# Refining an antibody Fv against a Bradyrhizobium DUF6869 protein

The starting design is an antibody Fv whose VH and VL loops lie across a mostly helical face of its target, a DUF6869 domain-containing protein from Bradyrhizobium. Every structure and binding effect here is computed, not measured.

Target sequence: MTNRHDLARAWIDYHRLPQREANAHPLFSAWETLDALVRDQPEAAWPIIRDLWALDPSDRMLALIAAGPVEDLLCQHGADFIGRIEQLARQEPVVRKMLGAVWGQSRMADDVWRRLKAVAGPSF

Starting design: VH: QVQLVQSGAEVKKPGASVKVSCKAFGYTFTNYSMHWVRQAPGQGLEWVGWIDPKNGKTNYAQKFQGRVTMTRDTSISTAYMELSRLRSDDTAVYYCARDNSFYTALSIWGQGTMVTVSS VL: DIQMTQSPSSVSASVGDRVTIACRASESIHYRLNWYQQRPGKAPQLLIYAAYVLYSGVPSRFSGSGSGTDFTLTINSLQPEDFATYYCQQSNPDSSTFGGGTKLEIK

The two are predicted to dock like this:
């Protein structure tokens, strides 16, 4: 799997499609692939997720990234990734902002949720 | 091919309990949360809660807390919803629906199970 | 709980018309807004998630827009099979809620 940046670009491109063209579009497979990586191979998903906000840091895309792959990563694998999320939030304002759109308290371990809320920026 | 098949209609008296089943086909049952949504005759949709079939964790709407129990049997890819102390206003079609991994986007729905509670 | 107010409660329109249905959340939900279509006697079907992303297989005449508290479902060039009730859903996994529904009647 040498095309991790290509998957991130395809995921972003899928979510940029005009509404009328999104139906049955070939880029939907990028969504399915990243979803499966977050669930089954989160270490492979991690660099792809980081590429997402690097490729498109618009408010709309940050909300989609937060509610999708980032929320799922923290809900399913939060113990392994919350420390990395905290480190990025200290370094990157865009990460702090994006984290303000992450929900899912009932799906997360209590300590993961508390640590997330401690570094997240305000809701936008 | 991906589908959810629910148990048949039930008629119950007030005070009884009902247990509805939802069998999953065509996908890995433990990969997705299962939601329950009900719809009283002529009314809108009402979210009841979800179960994570991998670990059995549940989350219920406040209205149903204390009366609903969601369970699953992963060996037969089946989710269950039990509602106790039934009242006439629990008369509804009860749907199971699989989420789409985020946004609680309910992408696959069962056919619904009519539960009628009458004296 | 976040309350969802859907309007209008019903609308009559002709084939070919453009129909707009509104949904308002009692507090900001960002883009966590899904739309469903329910035909008479059938289970609901997902149309749109994340406020505006069409689910696979959904015709392109459907579109969604909005963010925060105000959202819109639009059907361009209404078809006879679009006779149905439409529901919005705010999709907080901690406590999800549906709008009251909009019944679309085809003249």
């Amino acid at each position: 799997m040498t095309n991790r940046h290509d998957l991130a670009r395809a995921w972003i491109d899928y979510h940029r499609l005009p509404q009328r063209e999104a139906n049955a579009h070939p880029l939907f497979s990028a969504w399915e692939t990243l979803d499966a990586l977050v669930r089954d191979q989160p270490e492979a998903a991690w660099p792809i997720i980081r590429d997402l906000w690097a490729l498109d840091p618009s408010d709309r895309m940050l909300a989609l990234i937060a509610a999708g792959p980032v929320e799922d990563l923290l809900c399913q694998h939060g113990a392994d990734f919350i420390g990395r999320i905290e480190q990025l939030a200290r370094q990157e304002p865009v990460v702090r902002k994006m984290l303000g759109a992450v929900w899912g308290q009932s799906r997360m371990a209590d300590d993961v949720w508390r640590r997330l809320k401690a570094v997240a920026g305000p809701s936008f | 091919q991906v589908q959810l098949v629910q148990s048949g209609a039930e008629v119950k008296k007030p005070g009884a309990s009902v247990k509805v089943s939802c069998k999953a086909f065509g996908y890995t049952f433990t990969n997705y949360s299962m939601h329950w949504v009900r719809q009283a005759p002529g009314q809108g949709l009402e979210w009841v809660g979800w179960i994570d079939p991998k670990n059995g964790k549940t989350n219920y709407a406040q209205k149903f807390q204390g009366r609903v129990t969601m369970t699953r049997d992963t060996s037969i890819s089946t989710a269950y919803m039990e509602l106790s102390r039934l009242r006439s206003d629990d008369t509804a079609v009860y749907y199971c629906a699989r989420d789409n991994s985020f946004y609680t986007a309910l992408s696959i729905w069962g056919q619904g199970t009519m539960v009628t509670v009458s004296s | 709980d976040i309350q969802m107010t859907q309007s209008p409660s019903s609308v009559s329109a002709s084939v070919g018309d453009r129909v707009t249905i509104a949904c308002r959340a009692s507090e900001s939900i960002h883009y966590r807004l899904n739309w469903y279509q329910q035909r008479p006697g059938k289970a609901p079907q997902l149309l749109i998630y994340a406020a505006y992303v069409l689910y696979s297989g959904v015709p392109s005449r459907f579109s969604g827009s909005g963010s925060g508290t105000d959202f819109t479902l639009t059907i361009n060039s209404l078809q006879p099979e679009d006779f149905a009730t439409y529901y919005c859903q705010q999709s907080n996994p901690d406590s999800s809620t549906f709008g009251g529904g909009t019944k679309l009647e085809i003249k």

Numbering is sequential along each chain. Binder residues are marked VH or VL, and unmarked residues are the target's.

VH Phe102 and VH Tyr103 rest on the helices bearing Trp31 and Leu64. VL Arg32 pairs with Glu71, while VL CDR3 meets the loop around Trp103. Each round modifies the baseline, the best design so far.

## Round 1

What do VH S33Y and VL H30L do to affinity?

Result: They are predicted to raise it, and both join the baseline.

VH Ser33 has no lasting contact, whereas tyrosine reaches Arg107, which also gains a salt bridge to VH Asp99. VL Leu30 keeps the histidine's contact with Ala101 but gives up Phe124. Aromatic rings pack well against arginine, a plausible benefit, though neither replacement is tested alone.

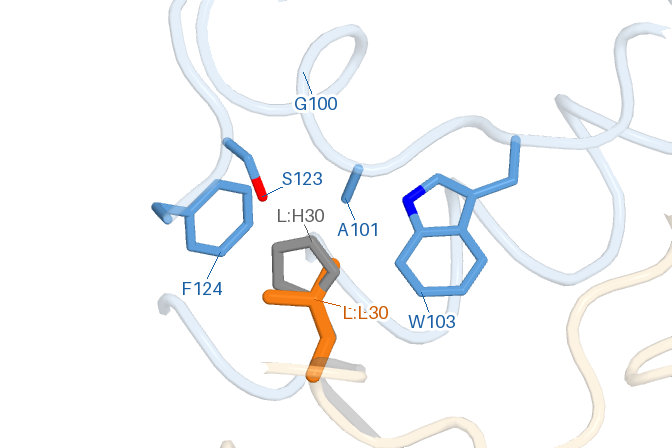
VL H30L near Ala101 and Phe124, with the old side chain gray, the new one orange and target residues blue. Here and below, any dashes link polar atoms that lie close in one sampled model; a bond that most other predictions lack is treated as absent in the text.

## Round 2

How would VH Y103H and VL N92D change the interaction?

Result: Little change is predicted, and the baseline stays.

VH His103 still covers Leu64 and Ala67, but lacks the tyrosine's Gly68 contact and hydrogen bond to the Leu64 backbone. VL Asp92 touches Trp103 as asparagine does. The surviving packing may suffice.

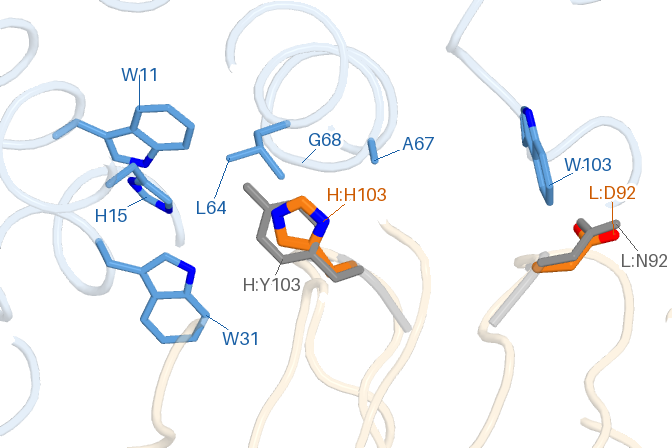
VH Y103H and VL N92D with Leu64, Ala67 and Trp103.

## Round 3

How do VH Y33G and VL Y55H affect the favourability of binding?

Result: It goes down in the model, so neither is kept.

Glycine leaves no side chain to lie against Arg107, and VL His55 loses a backbone hydrogen bond to Asn23. Either loss could contribute.

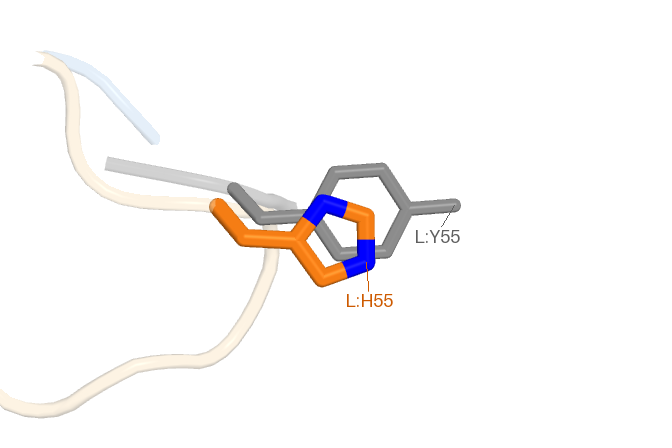
VL Y55H, with no target residue near enough to draw.

## Round 4

What is the predicted binding consequence of VL Y52R and VL D94N?

Result: Negligible. The baseline stands.

VL Arg52 trades the tyrosine's contacts with His15, Gln19, Arg60 and Leu64 for a like charge beside Arg60, a tolerance the contacts do not explain. VL Asn94 preserves the hydrogen bonds to Gln105 and Ser106, suggesting that they need no negative charge.

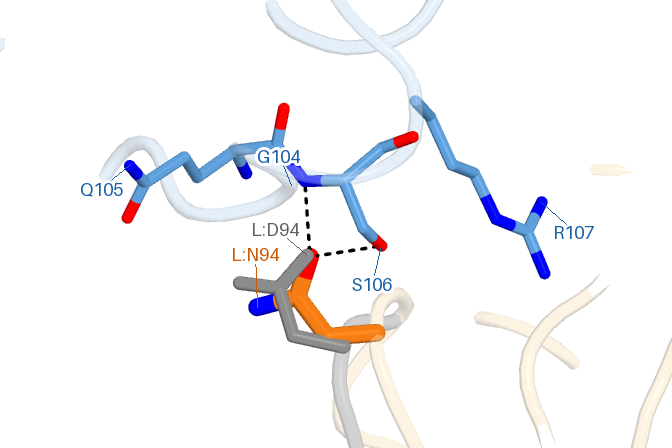
VL D94N beside Gln105 and Ser106.

## Round 5

Is a variant with VH Y33Q and VL D94Q going to bind worse?

Result: Yes, far worse by prediction, and it is dropped.

VH Gln33 still touches Arg107, but the VH Asp99 salt bridge disappears. VL Gln94 only grazes Gln105 and Ser106. Since asparagine keeps the hydrogen bonds here, glutamine may simply be too long.

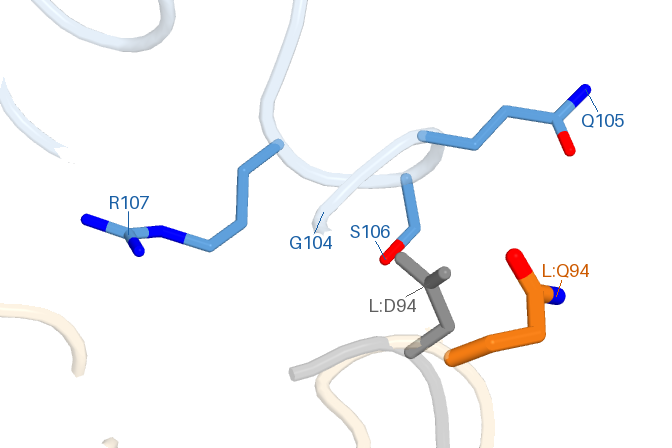
VL D94Q with the stretch from Gly104 to Arg107.

## Round 6

Would the Fv bind better or worse after VH K57R and VL P93I?

Result: Far worse, as modelled. Neither is retained.

VH Arg57 keeps the lysine's bond to the Ser106 backbone. VL Ile93 holds Gly104 and Arg107 but loses Trp103, and VH Asp99 parts from Arg107. Proline's rigid ring may set the loop's shape.

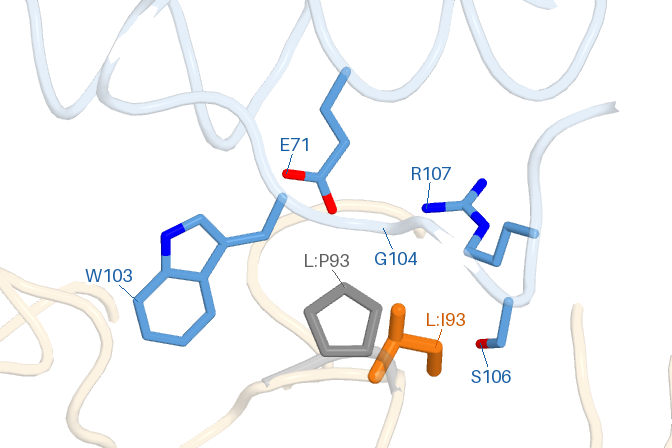
VL P93I among Trp103, Gly104 and Arg107.

## Round 7

What happens to affinity with VH Y33G and VH N100D?

Result: Predicted affinity falls, so the baseline is unchanged.

The tyrosine's packing against Arg107 vanishes again, and VH Asp100 loosens the asparagine's contact with Trp31. A repeated decline with glycine points toward the missing ring, without isolating it.

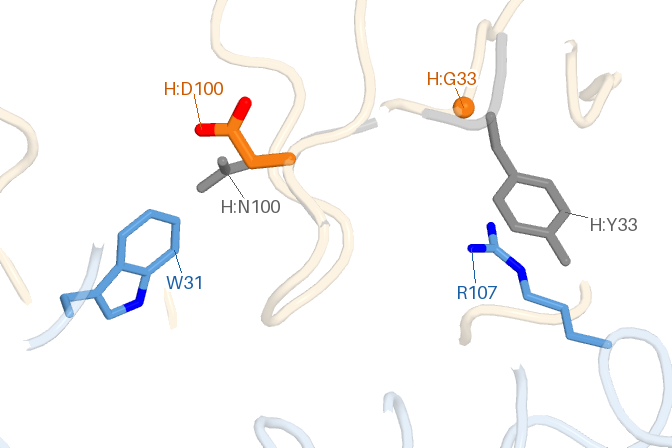
VH N100D and VH Y33G with Trp31 and Arg107.

## Round 8

How would VL Y52L and VL Y55S alter the interaction?

Result: Its computed strength is about the same. Neither is adopted.

VL Leu52 retains the backbone bond to Gln19 and packing against Arg60, while VL Ser55 loses the bond to Asn23. The VH Asp99 salt bridge also goes, so that loss alone probably cannot explain rounds 5 and 6.

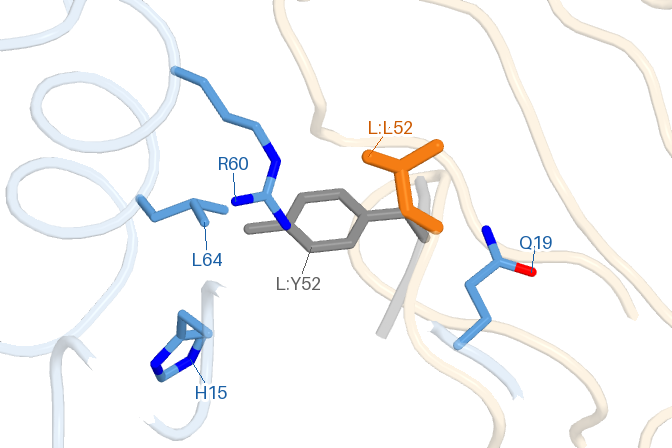
VL Y52L near Gln19, Arg60 and Leu64.

## Round 9

How does the favourability of binding respond to VH S101R and VL V53L?

Result: It is predicted to go up, and both enter the baseline.

VH Ser101 only hydrogen-bonds to Asp35. Arginine forms salt bridges with Asp35 and Asp72 and reaches Gln76, while VL Leu53 loosens the valine's contact with Tyr14. A long, positive side chain plausibly suits this acidic patch despite nearby Arg39, though the gain belongs to the pair.

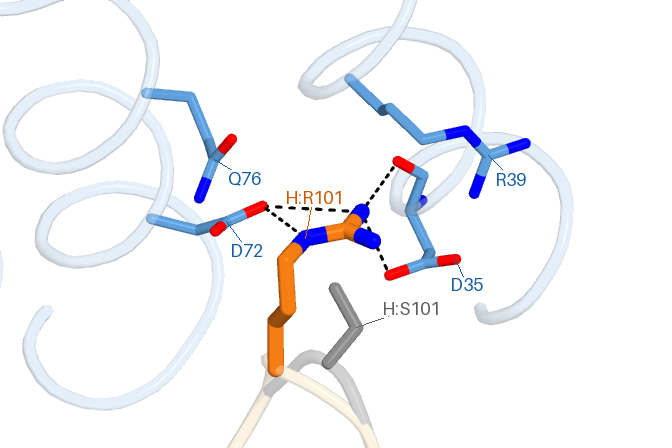
VH S101R among Asp35, Arg39, Asp72 and Gln76.

## Round 10

In brief, what is the predicted binding consequence of VH Y103R and VL L53K?

Result: A steep decline. Both are discarded.

VH Arg103 abandons the tyrosine's contacts with His15, Leu64, Ala67 and Gly68, pairing with Asp72 close to the positive Arg107. VL Lys53 gains contact with Tyr14 and His15. Lost ring packing and charge repulsion may outweigh these additions.

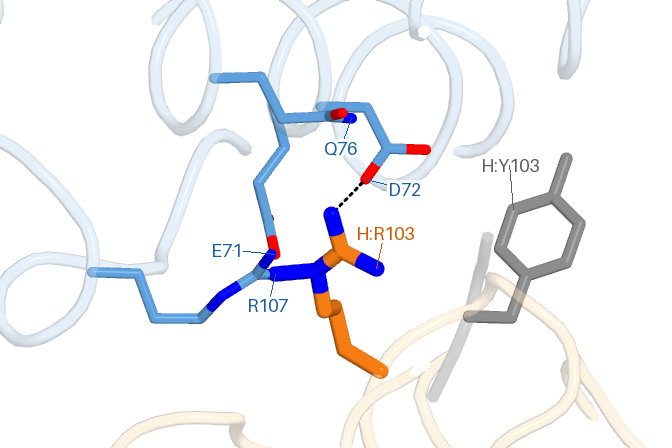
VH Y103R near Asp72 and Arg107, with the old binder laid onto the new pose.

## Round 11

Will the Fv bind worse with VH F102L and VL Y55H?

Result: No, about equally in the model. The baseline holds.

VH Phe102 spreads across Trp31, Leu34, Asp35, Gly68, Pro69 and Asp72, whereas leucine meets just Phe28 and Trp31. VL His55 loses a marginal touch on Asn23. The contacts leave this tolerance unexplained.

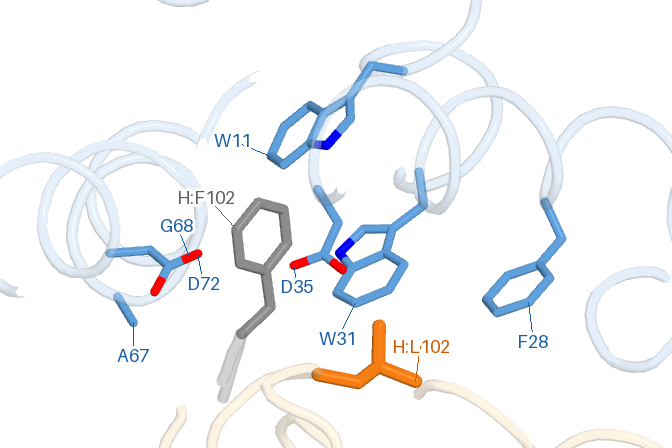
VH F102L beside Phe28, Trp31 and Gly68.

## Round 12

Would binding be better or worse after VL R32K and VL Y49K?

Result: Worse, the prediction suggests, so neither carries forward.

VL Lys32 reproduces the arginine's contacts, including the Glu71 salt bridge. VL Lys49 loses the tyrosine's hydrogen bond to Tyr14 and brushes Phe28 and Trp31, possibly a poor setting for an unpaired charge.

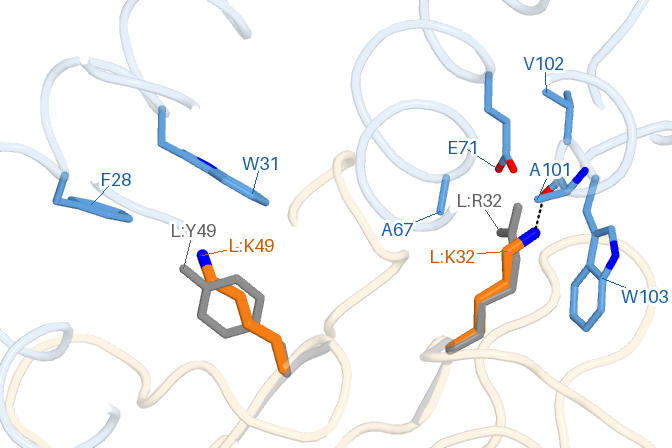
VL R32K and VL Y49K with Phe28, Trp31, Glu71 and Trp103.

## Round 13

What do VH Y33E and VL R32I do to affinity?

Result: They sharply reduce predicted affinity and are set aside.

VH Glu33 keeps contact with Arg107 and adds a salt bridge. VL Ile32 stays against Ala67 and Trp103 but cannot bond to Glu71 or the Ala101 backbone, and VH Arg101 loses its bonds to Asp35. Leaving these acids without their partners may be costly.

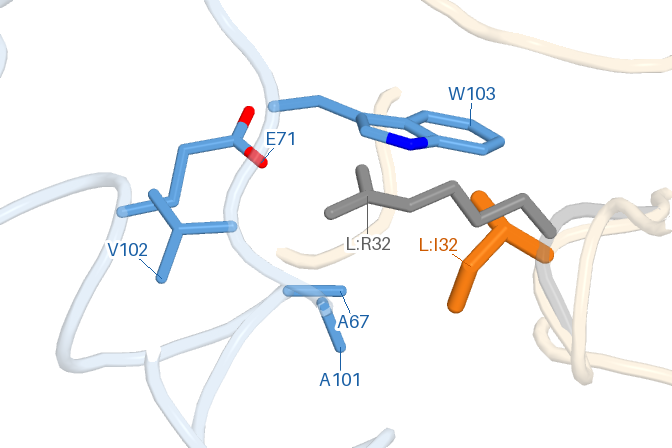
VL R32I near Ala67, Glu71 and Trp103.

## Round 14

How would VH Y33G and VH T104W change the interaction?

Result: They are expected to weaken it, and the baseline remains.

Where VH Thr104 skims Arg107, tryptophan presses against it and hydrogen-bonds to Glu71. Glycine forfeits the tyrosine's Arg107 packing and its bond to Gln76, and the new ring apparently does not compensate.

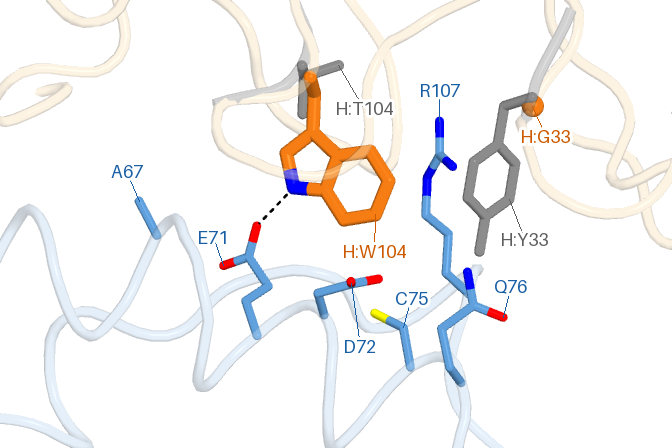
VH T104W and VH Y33G with Glu71, Gln76 and Arg107.

## The resulting design

The best design carries VH S33Y, VH S101R, VL H30L and VL V53L, and is predicted to bind far better than the start.

Final sequence: VH: QVQLVQSGAEVKKPGASVKVSCKAFGYTFTNYYMHWVRQAPGQGLEWVGWIDPKNGKTNYAQKFQGRVTMTRDTSISTAYMELSRLRSDDTAVYYCARDNRFYTALSIWGQGTMVTVSS VL: DIQMTQSPSSVSASVGDRVTIACRASESILYRLNWYQQRPGKAPQLLIYAAYLLYSGVPSRFSGSGSGTDFTLTINSLQPEDFATYYCQQSNPDSSTFGGGTKLEIK

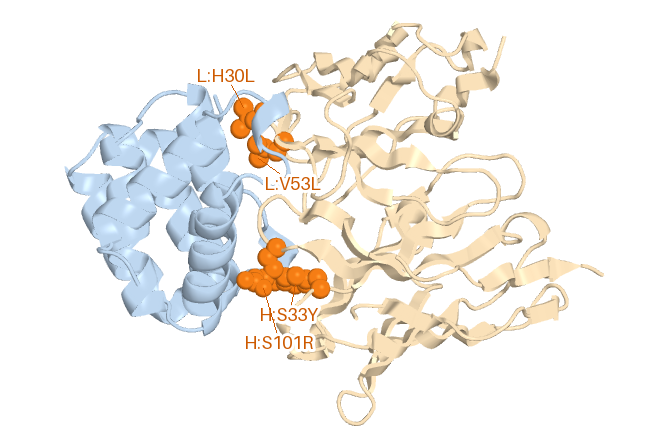
The final complex, with the target pale blue, the binder pale orange and changed side chains as orange spheres.

## What this target wants

Because replacements come in pairs, preferences at single positions are inferences. The predictions favour tyrosine at VH 33 against Arg107, arginine at VH 101 between Asp35 and Asp72, and a ring at VH 103 over Leu64 and Ala67. They also favour a positive partner for Glu71 at VL 32, with arginine the safer choice, proline at VL 93, and a short aspartate or asparagine at VL 94 beside Ser106.

VL 52, VL 55 and VH 102 appear more forgiving. The predictions argue against stripping the ring from VH 33, putting arginine at VH 103 or lysine at VL 49, lengthening VL 94, or leaving Glu71 unpaired.